Side-chain swaps in a minibinder against a Paenibacillus JAB domain-containing protein

The target was a JAB domain-containing protein from Paenibacillus.

Target sequence: MESRVFITSYAYAQLVRVCRAAWPHEACGVLSAPRAPHHESIGPTDGVHPVPNASDRPEARFAFEAESWIETFYRITNNRQMIAGFYHSHPNGSPLPSGSDAAGWPGLPGAAYWIVSFSVRDRAQVKAYLPRQDASGALVFTQVSVQIT

Starting binder sequence: DDDDDDDEDDEILRLLQEFAEVIEEILQILAKEYKELKKNKGRNRRERKILKKILLGLMRAHMGVQWLELEVMRIRRERRRRRQ

Modelled complex:
Amino acid sequence: MESRVFITSYAYAQLVRVCRAAWPHEACGVLSAPRAPHHESIGPTDGVHPVPNASDRPEARFAFEAESWIETFYRITNNRQMIAGFYHSHPNGSPLPSGSDAAGWPGLPGAAYWIVSFSVRDRAQVKAYLPRQDASGALVFTQVSVQIT
Amino acid sequence: DDDDDDDEDDEILRLLQEFAEVIEEILQILAKEYKELKKNKGRNRRERKILKKILLGLMRAHMGVQWLELEVMRIRRERRRRRQ
Repeated sequence: MESRVFITSYAYAQLVRVCRAAWPHEACGVLSAPRAPHHESIGPTDGVHPVPNASDRPEARFAFEAESWIETFYRITNNRQMIAGFYHSHPNGSPLPSGSDAAGWPGLPGAAYWIVSFSVRDRAQVKAYLPRQDASGALVFTQVSVQIT
Repeated sequence: DDDDDDDEDDEILRLLQEFAEVIEEILQILAKEYKELKKNKGRNRRERKILKKILLGLMRAHMGVQWLELEVMRIRRERRRRRQ
């Protein structure tokens, strides 16, 4: 069974748009999906929630600004949503997680890790990853398919 | 036996939901306190830092509980599929 993450076409467009608007800085934020207590699975990602990048080197790194992260968490949970994943952008083109990306990841199992990369400002590539531990216990990101609904 | 597994899964899910609700309640109380402390920043910097760390920790716990609920549901779904 092939692993997939699901996102609505509206949220996909929003994700690319907010990341492009931050170029040439790394954008970052939170992705949300409907909370469905009667369903056995999370719904498709339909919410994009930018969090200001508080890194002192925002062209190459990201860090969630803590006040905005806390506020975003409450907005999502009070609006019958749950956190489905996290995103950040790479304005210099690489679609791959870096070592610094791995060190900054909140480490939650099951939450998807999305990277929006730009070879140029107008050309975006979106990839998603699921974290897992290898045999040594080290964190590894495995690419999964993105399905737009 | 399969019905017993489903009953155990339902009990685990109920307990996880109750735990998530308790965490949410505490988060709401602390968020209100944090907002009040921000109104008078000059006299409570240490308190704000401590509360912010607690909030961030509880947010991580809440997210962890929600993902555990999904994992229990996934295992239940897998078990049912094998029975067919």

All structures and binding outcomes here came from prediction, and none was measured.

Trial 1 put Gln28Tyr and Met59Glu in the binder and produced far looser predicted binding than the baseline, at this point the starting design. Met59, on the binder's second helix, had rested against Trp69, Ile70 and Phe73 of a target helix, while Gln28, on the first, only grazed the target. The variant could not be placed reliably. A carboxylate is plausibly costly on such an oily patch, though the tyrosine may share the blame.

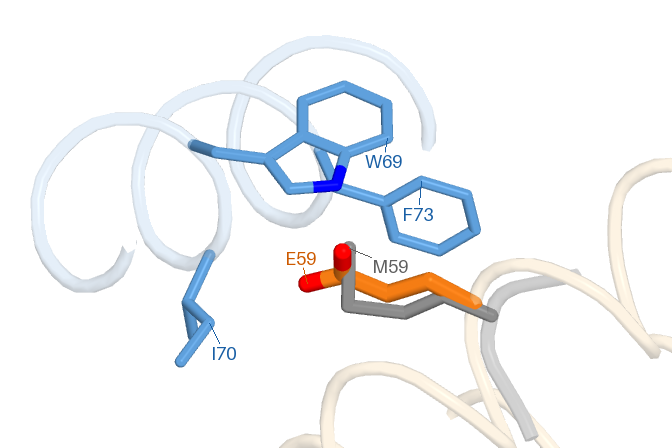
Met59Glu beside target Trp69, Ile70 and Phe73, with the old side chain in gray, the new one in orange and target residues in blue. Dashes in these pictures mark polar contacts in a single prediction; the text goes by what most predictions agree on, which may be fewer bonds.

In trial 2, the Gln28Tyr and Lys52Trp variant was predicted to engage the target much less strongly than the baseline did. Tyr28 made a backbone hydrogen bond with target Tyr74, and Trp52 spread from the lysine's partner, Ile70, onto Ala66 and Trp69. However, binder Ala31 and Tyr34 lost their hold on target Tyr74 and Glu67, so the added bulk may have displaced the first helix.

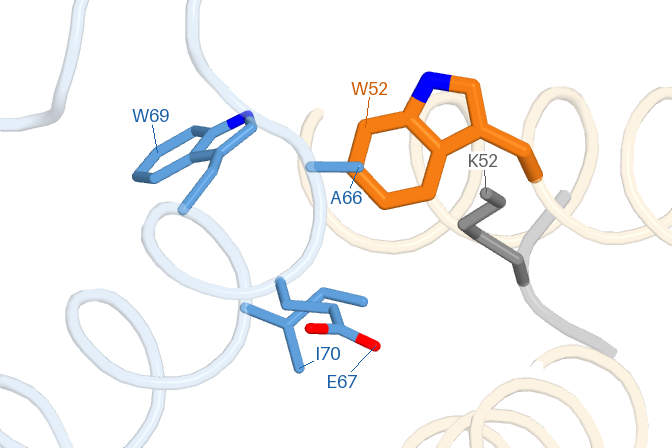
Lys52Trp with target Ala66, Glu67, Trp69 and Ile70.

With Leu27Ile and Lys38Glu in trial 3, predicted binding came out about equal to the baseline, which was retained. Ile27 kept the leucine's contact with target Phe73 but let go of Tyr74, and the charge reversal at 38 broke a salt bridge to target Glu67. Either those contacts mattered little, or a new hydrogen bond from binder Gln28 to target Thr77 compensated.

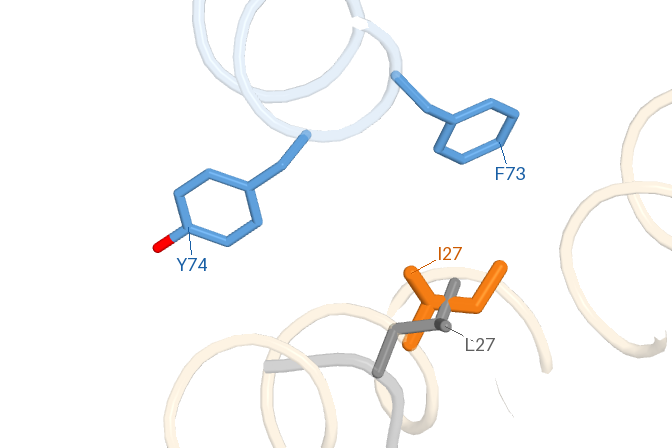
Leu27Ile with target Phe73 and Tyr74.

Trial 4 brought Tyr34Lys and Met63Trp, and computed binding stayed put. Lys34 traded the tyrosine's hydrogen bond to target Glu67 for salt bridges with Glu67 and Glu71, while binder Lys38 lost its own bridge. Trp63 kept the methionine's contacts with target Ile83 and Leu108, left Trp69, and reached loop residues Pro109 and Ala111. Gains and losses may have cancelled, and neither swap was kept.

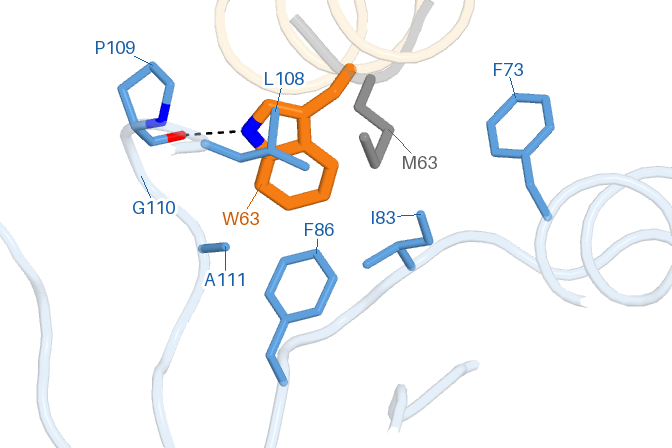
Met63Trp with target Ile83, Leu108, Pro109 and Ala111.

Leu56Arg and Leu70Met, in trial 5, gave looser predicted binding than the baseline. Arg56 still lay against target Ile70, as the leucine had. Met70, however, only brushed target Met82, a strand residue on which Leu70 had sat, and binder Trp67 came away from target Gly110. Poorer packing here is one explanation, and a charge beside Ile70 is another.

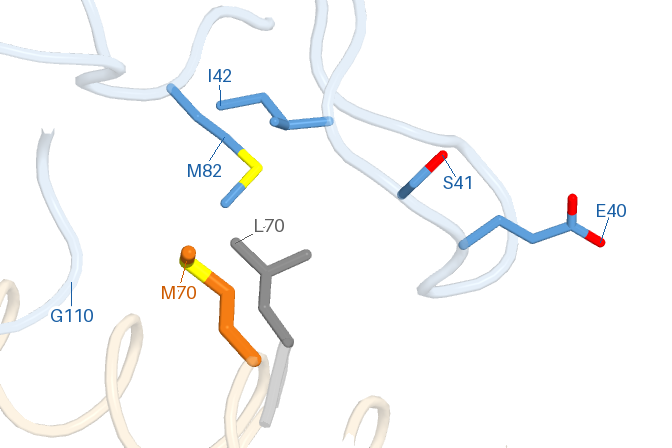
Leu70Met with target Ile42, Met82 and Gly110.

In trial 6, the Lys52Leu and Arg80Lys variant engaged the target about as strongly as the baseline in the model, and was not adopted. Leu52 preserved the contact with target Ile70 and added Ala66, suggesting that the lysine's hydrocarbon stem was its useful part. Arg80 had only skimmed target Glu40, so little was lost when Lys80 found no lasting partner.

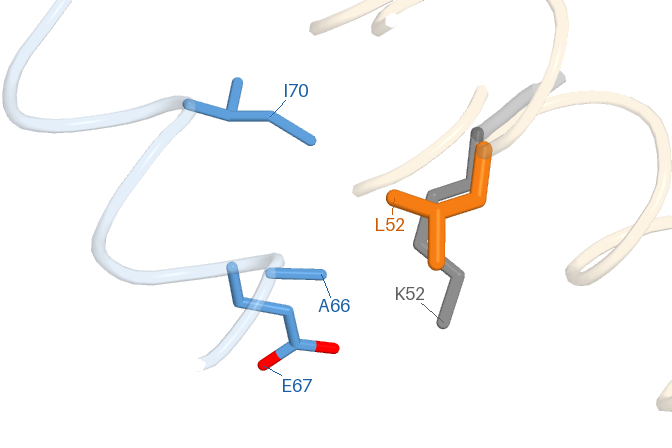
Lys52Leu with target Ala66, Glu67 and Ile70.

With Leu55Asp and Met63Leu in trial 7, predicted binding came out far weaker, and no dependable complex emerged. Leu55 had covered target Ile70, and Met63 had reached Trp69, Ile83 and Leu108. Aspartate against a hydrophobic surface seems the likelier problem, but the shorter, branched leucine might also have fitted badly.

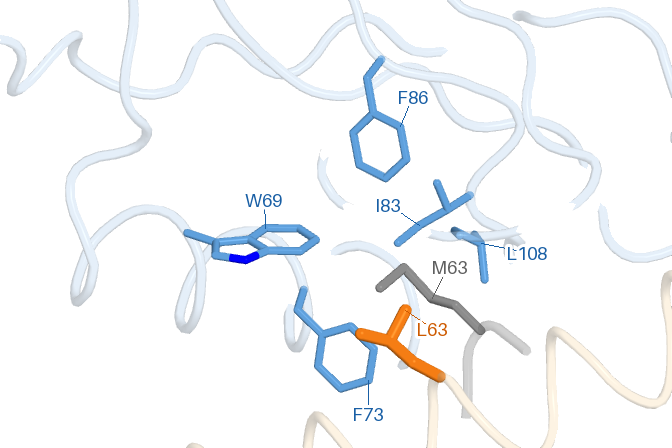
Met63Leu with target Trp69, Ile83 and Leu108.

Trial 8 combined Gln66Asp and Met73Arg, and computed binding went up. Asp66 kept the glutamine's contact with target Met82 and added a salt bridge to Arg35. Where Met73 had simply leaned on target Glu40, Arg73 formed a salt bridge with it and a hydrogen bond to the His39 backbone. Binder Trp67 also settled against target Ile42 and Met82 and bonded to the Ile83 backbone. Matching the charges on this target loop probably helped, though the credit could not be divided. Both swaps entered the baseline.

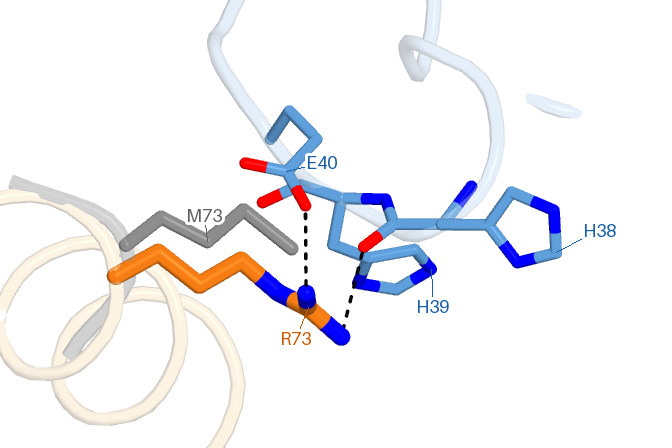
Met73Arg with target His38, His39 and Glu40.

In trial 9, Tyr34Leu and Met63Glu produced looser predicted binding than this new baseline. Leu34 gave up the tyrosine's packing and hydrogen bond with target Glu67 and scarcely reached Ile70. Glu63 bonded to the backbone of target Leu108 but abandoned Trp69 and Ile83. The new polar contact may have been poor payment for that hydrophobic packing.

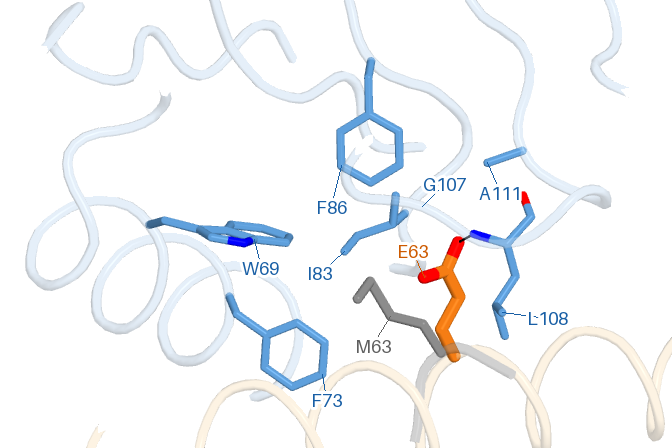
Met63Glu with target Trp69, Ile83, Gly107 and Leu108.

The Leu56Ile and Met59His variant of trial 10 was predicted to engage the target far less strongly, with no trustworthy placement. Both original residues had touched target Ile70, and Met59 also Trp69 and Phe73. Histidine is more polar and rigid than methionine, and isoleucine branches nearer the backbone than leucine, so either could have spoiled the fit.

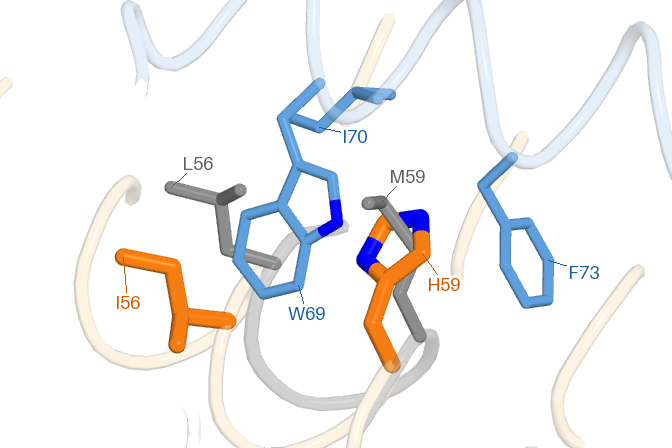
Met59His and Leu56Ile with target Trp69, Ile70 and Phe73.

With Lys52Asp and Met59Asn in trial 11, predicted binding came out much weaker than for the baseline, and the model could not settle on a complex. Short polar side chains had replaced long ones that shielded target Ile70 and, for Met59, its aromatic neighbours. That presumably left the patch without a matching surface.

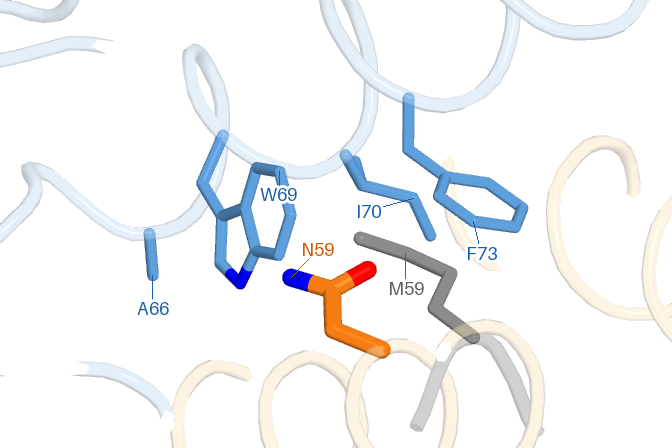
Met59Asn with target Ala66, Trp69, Ile70 and Phe73.

Trial 12 introduced Met63Tyr and Asp66Ile, and computed binding fell sharply. Tyr63 left target Trp69 but hydrogen-bonded to the backbones of Ile83 and Pro109. Ile66 still touched target Arg35 but could not form the salt bridge. Binder Leu27 and Trp67 also lost target Tyr74 and Ile42, respectively. Tryptophan had been tolerated at 63, so bulk alone seems an unlikely cause, and the missing charge pair may have contributed.

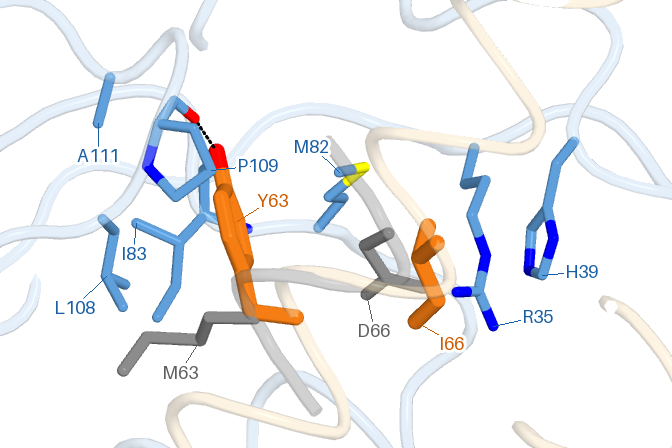
Met63Tyr and Asp66Ile with target Arg35, Met82, Ile83 and Pro109.

Ala31Ile and Arg76Tyr, in trial 13, gave predicted binding equivalent to the baseline, which stood. Ile31 added target Ile70 to the alanine's contact with Tyr74, but binder Leu27 slipped off Tyr74. Tyr76 lost the arginine's salt bridge to target Glu40, while binder Lys35 gained one with Glu71. Contacts seem to have been redistributed without net benefit.

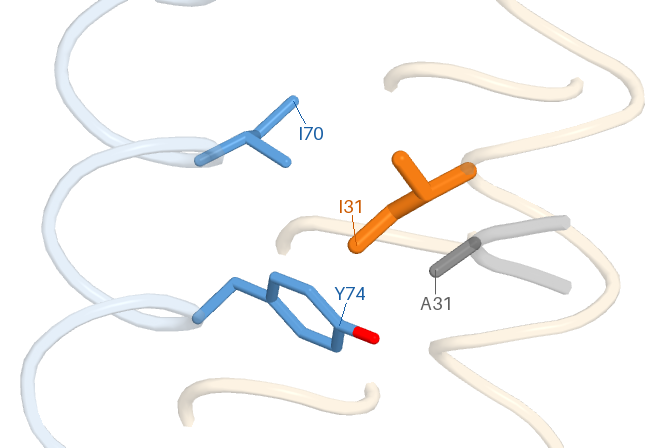
Ala31Ile with target Ile70 and Tyr74.

In trial 14, the Lys38Tyr and Glu69Asp variant was modelled as engaging the target about as strongly as the baseline, and was set aside. Tyr38 lay against target Glu67 in place of the lysine's salt bridges to Glu67 and Glu71. Asp69 paired with target Arg35, whereas the glutamate had had no regular partner. As in trial 3, the positive charge at 38 looked dispensable.

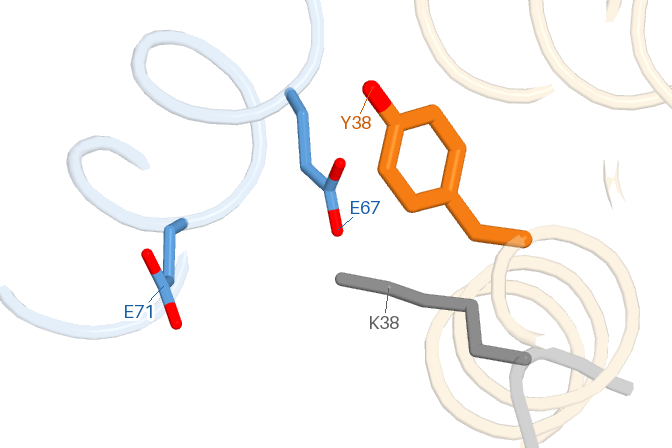
Lys38Tyr with target Glu67 and Glu71.

With Met59Trp and Arg77His in trial 15, predicted binding came out far weaker, and no credible complex was found. Arg77 had held target Glu40 through a salt bridge and a backbone hydrogen bond. Tryptophan offered a hydrophobic surface to target Trp69, Ile70 and Phe73, but its rigid rings may not have fitted where the slender methionine did.

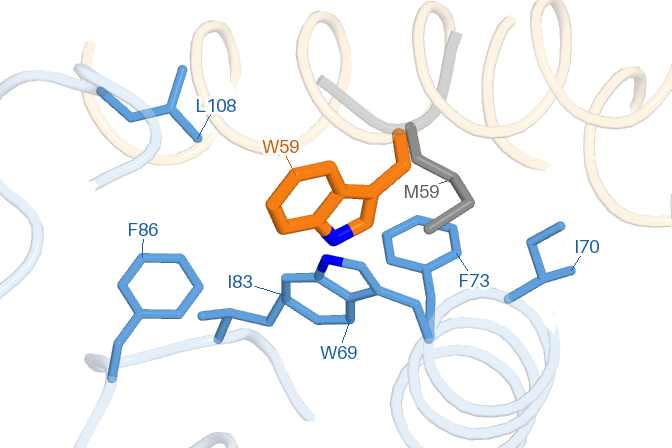
Met59Trp with target Trp69, Ile70 and Phe73.

Trial 16 paired Tyr34Phe with Arg77Ala, and computed binding held steady, leaving the baseline unchanged. Phe34 stayed against target Glu67 without the hydrogen bond. Ala77 merely touched target Glu40, but binder Arg81 took over the salt bridge. Nearby arginines could apparently cover for one another, which points toward Met59Trp as the main problem in trial 15.

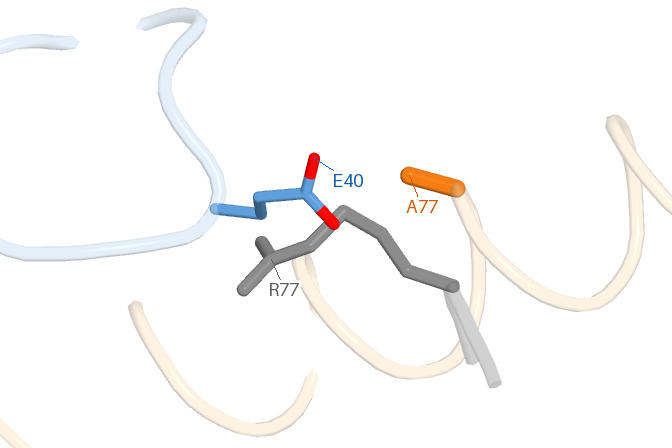
Arg77Ala with target Glu40.

In trial 17, Lys38Arg and Leu70Ala produced looser predicted binding. Arg38 kept the bridge to target Glu67 but not Glu71. Ala70 was too short to reach target Ser41 and Met82 as the leucine had, and binder Trp67 also lost Met82. Since position 38 had tolerated more drastic swaps, the gap at 70 was the likelier cause.

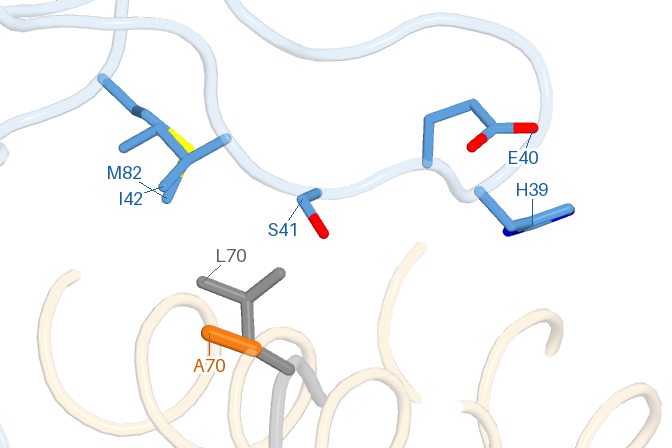
Leu70Ala with target Ser41, Ile42 and Met82.

The Ala20Leu and Leu55Ile variant of trial 18 was predicted to engage the target more strongly than the baseline, and both swaps were carried forward. Neither residue at 20 made lasting target contact. Ile55 stayed on target Ile70 but dropped the leucine's contact with Tyr74, and binder Arg60 gained a hydrogen bond to the backbone of target Pro106. These small changes do not clearly explain the gain.

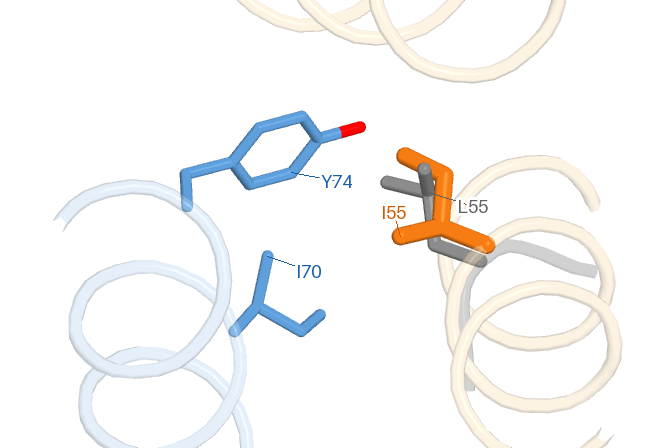
Leu55Ile with target Ile70 and Tyr74.

With Arg60Lys and Arg73Leu in trial 19, predicted binding came out about equal to the updated baseline, and neither was kept. Lys60 lost the arginine's hold on target Pro106 and only grazed Leu108. Leu73 rested on target Glu40, which was all Arg73 had been doing in this baseline, and binder Glu69 picked up a salt bridge to target Arg35. Neither arginine appeared essential.

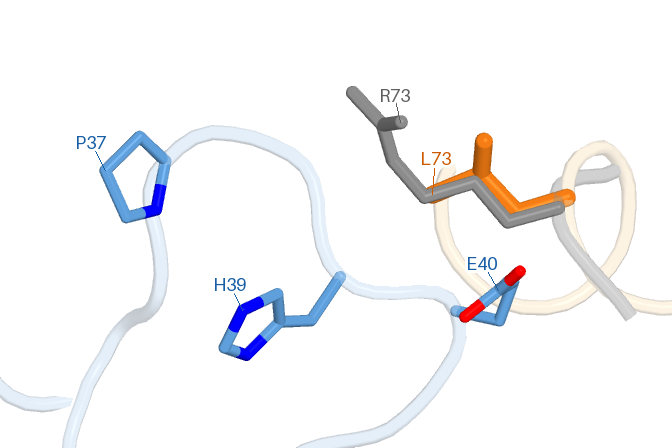
Arg73Leu with target Pro37, His39 and Glu40.

The best design overall was that of trial 18, carrying Ala20Leu, Leu55Ile, Gln66Asp and Met73Arg. It had a confidently modelled interface and was predicted to bind better than the starting design.

Final binder sequence: DDDDDDDEDDEILRLLQEFLEVIEEILQILAKEYKELKKNKGRNRRERKILKKIILGLMRAHMGVDWLELEVRRIRRERRRRRQ

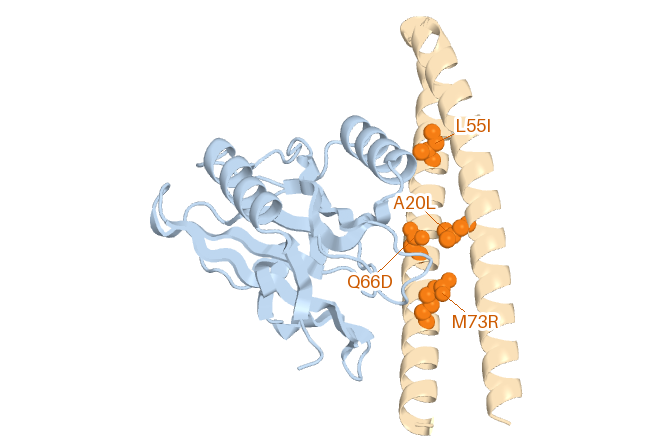
The final complex, with the target in pale blue, the binder in pale orange and side chains that differ from the start as orange spheres.

Swaps always came in pairs, so lessons about single positions are inferences. The predictions favored a close hydrophobic fit over target Trp69, Ile70 and Phe73, centred on binder Met59, with isoleucine or leucine at 55, leucine at 56 and a long aliphatic chain at 52. Every variant that replaced Met59, whether with a charged, polar or bulky residue, lost its reliable placement, as did those with aspartate at 52 or 55.

Over the target's strands and nearby loops, the predictions favored methionine at binder position 63, with tryptophan tolerated, along with Trp67 and a leucine at 70 against target Met82. At the edge they favored an acidic residue at 66 facing target Arg35 and arginine near target Glu40, though its exact position seemed flexible. The first helix, facing target Glu67 and Tyr74, accepted swaps at 27, 31, 34 and 38 more readily, but both variants with Tyr28 fared badly. Extra contacts alone were a poor guide, especially when they came at the cost of existing hydrophobic packing.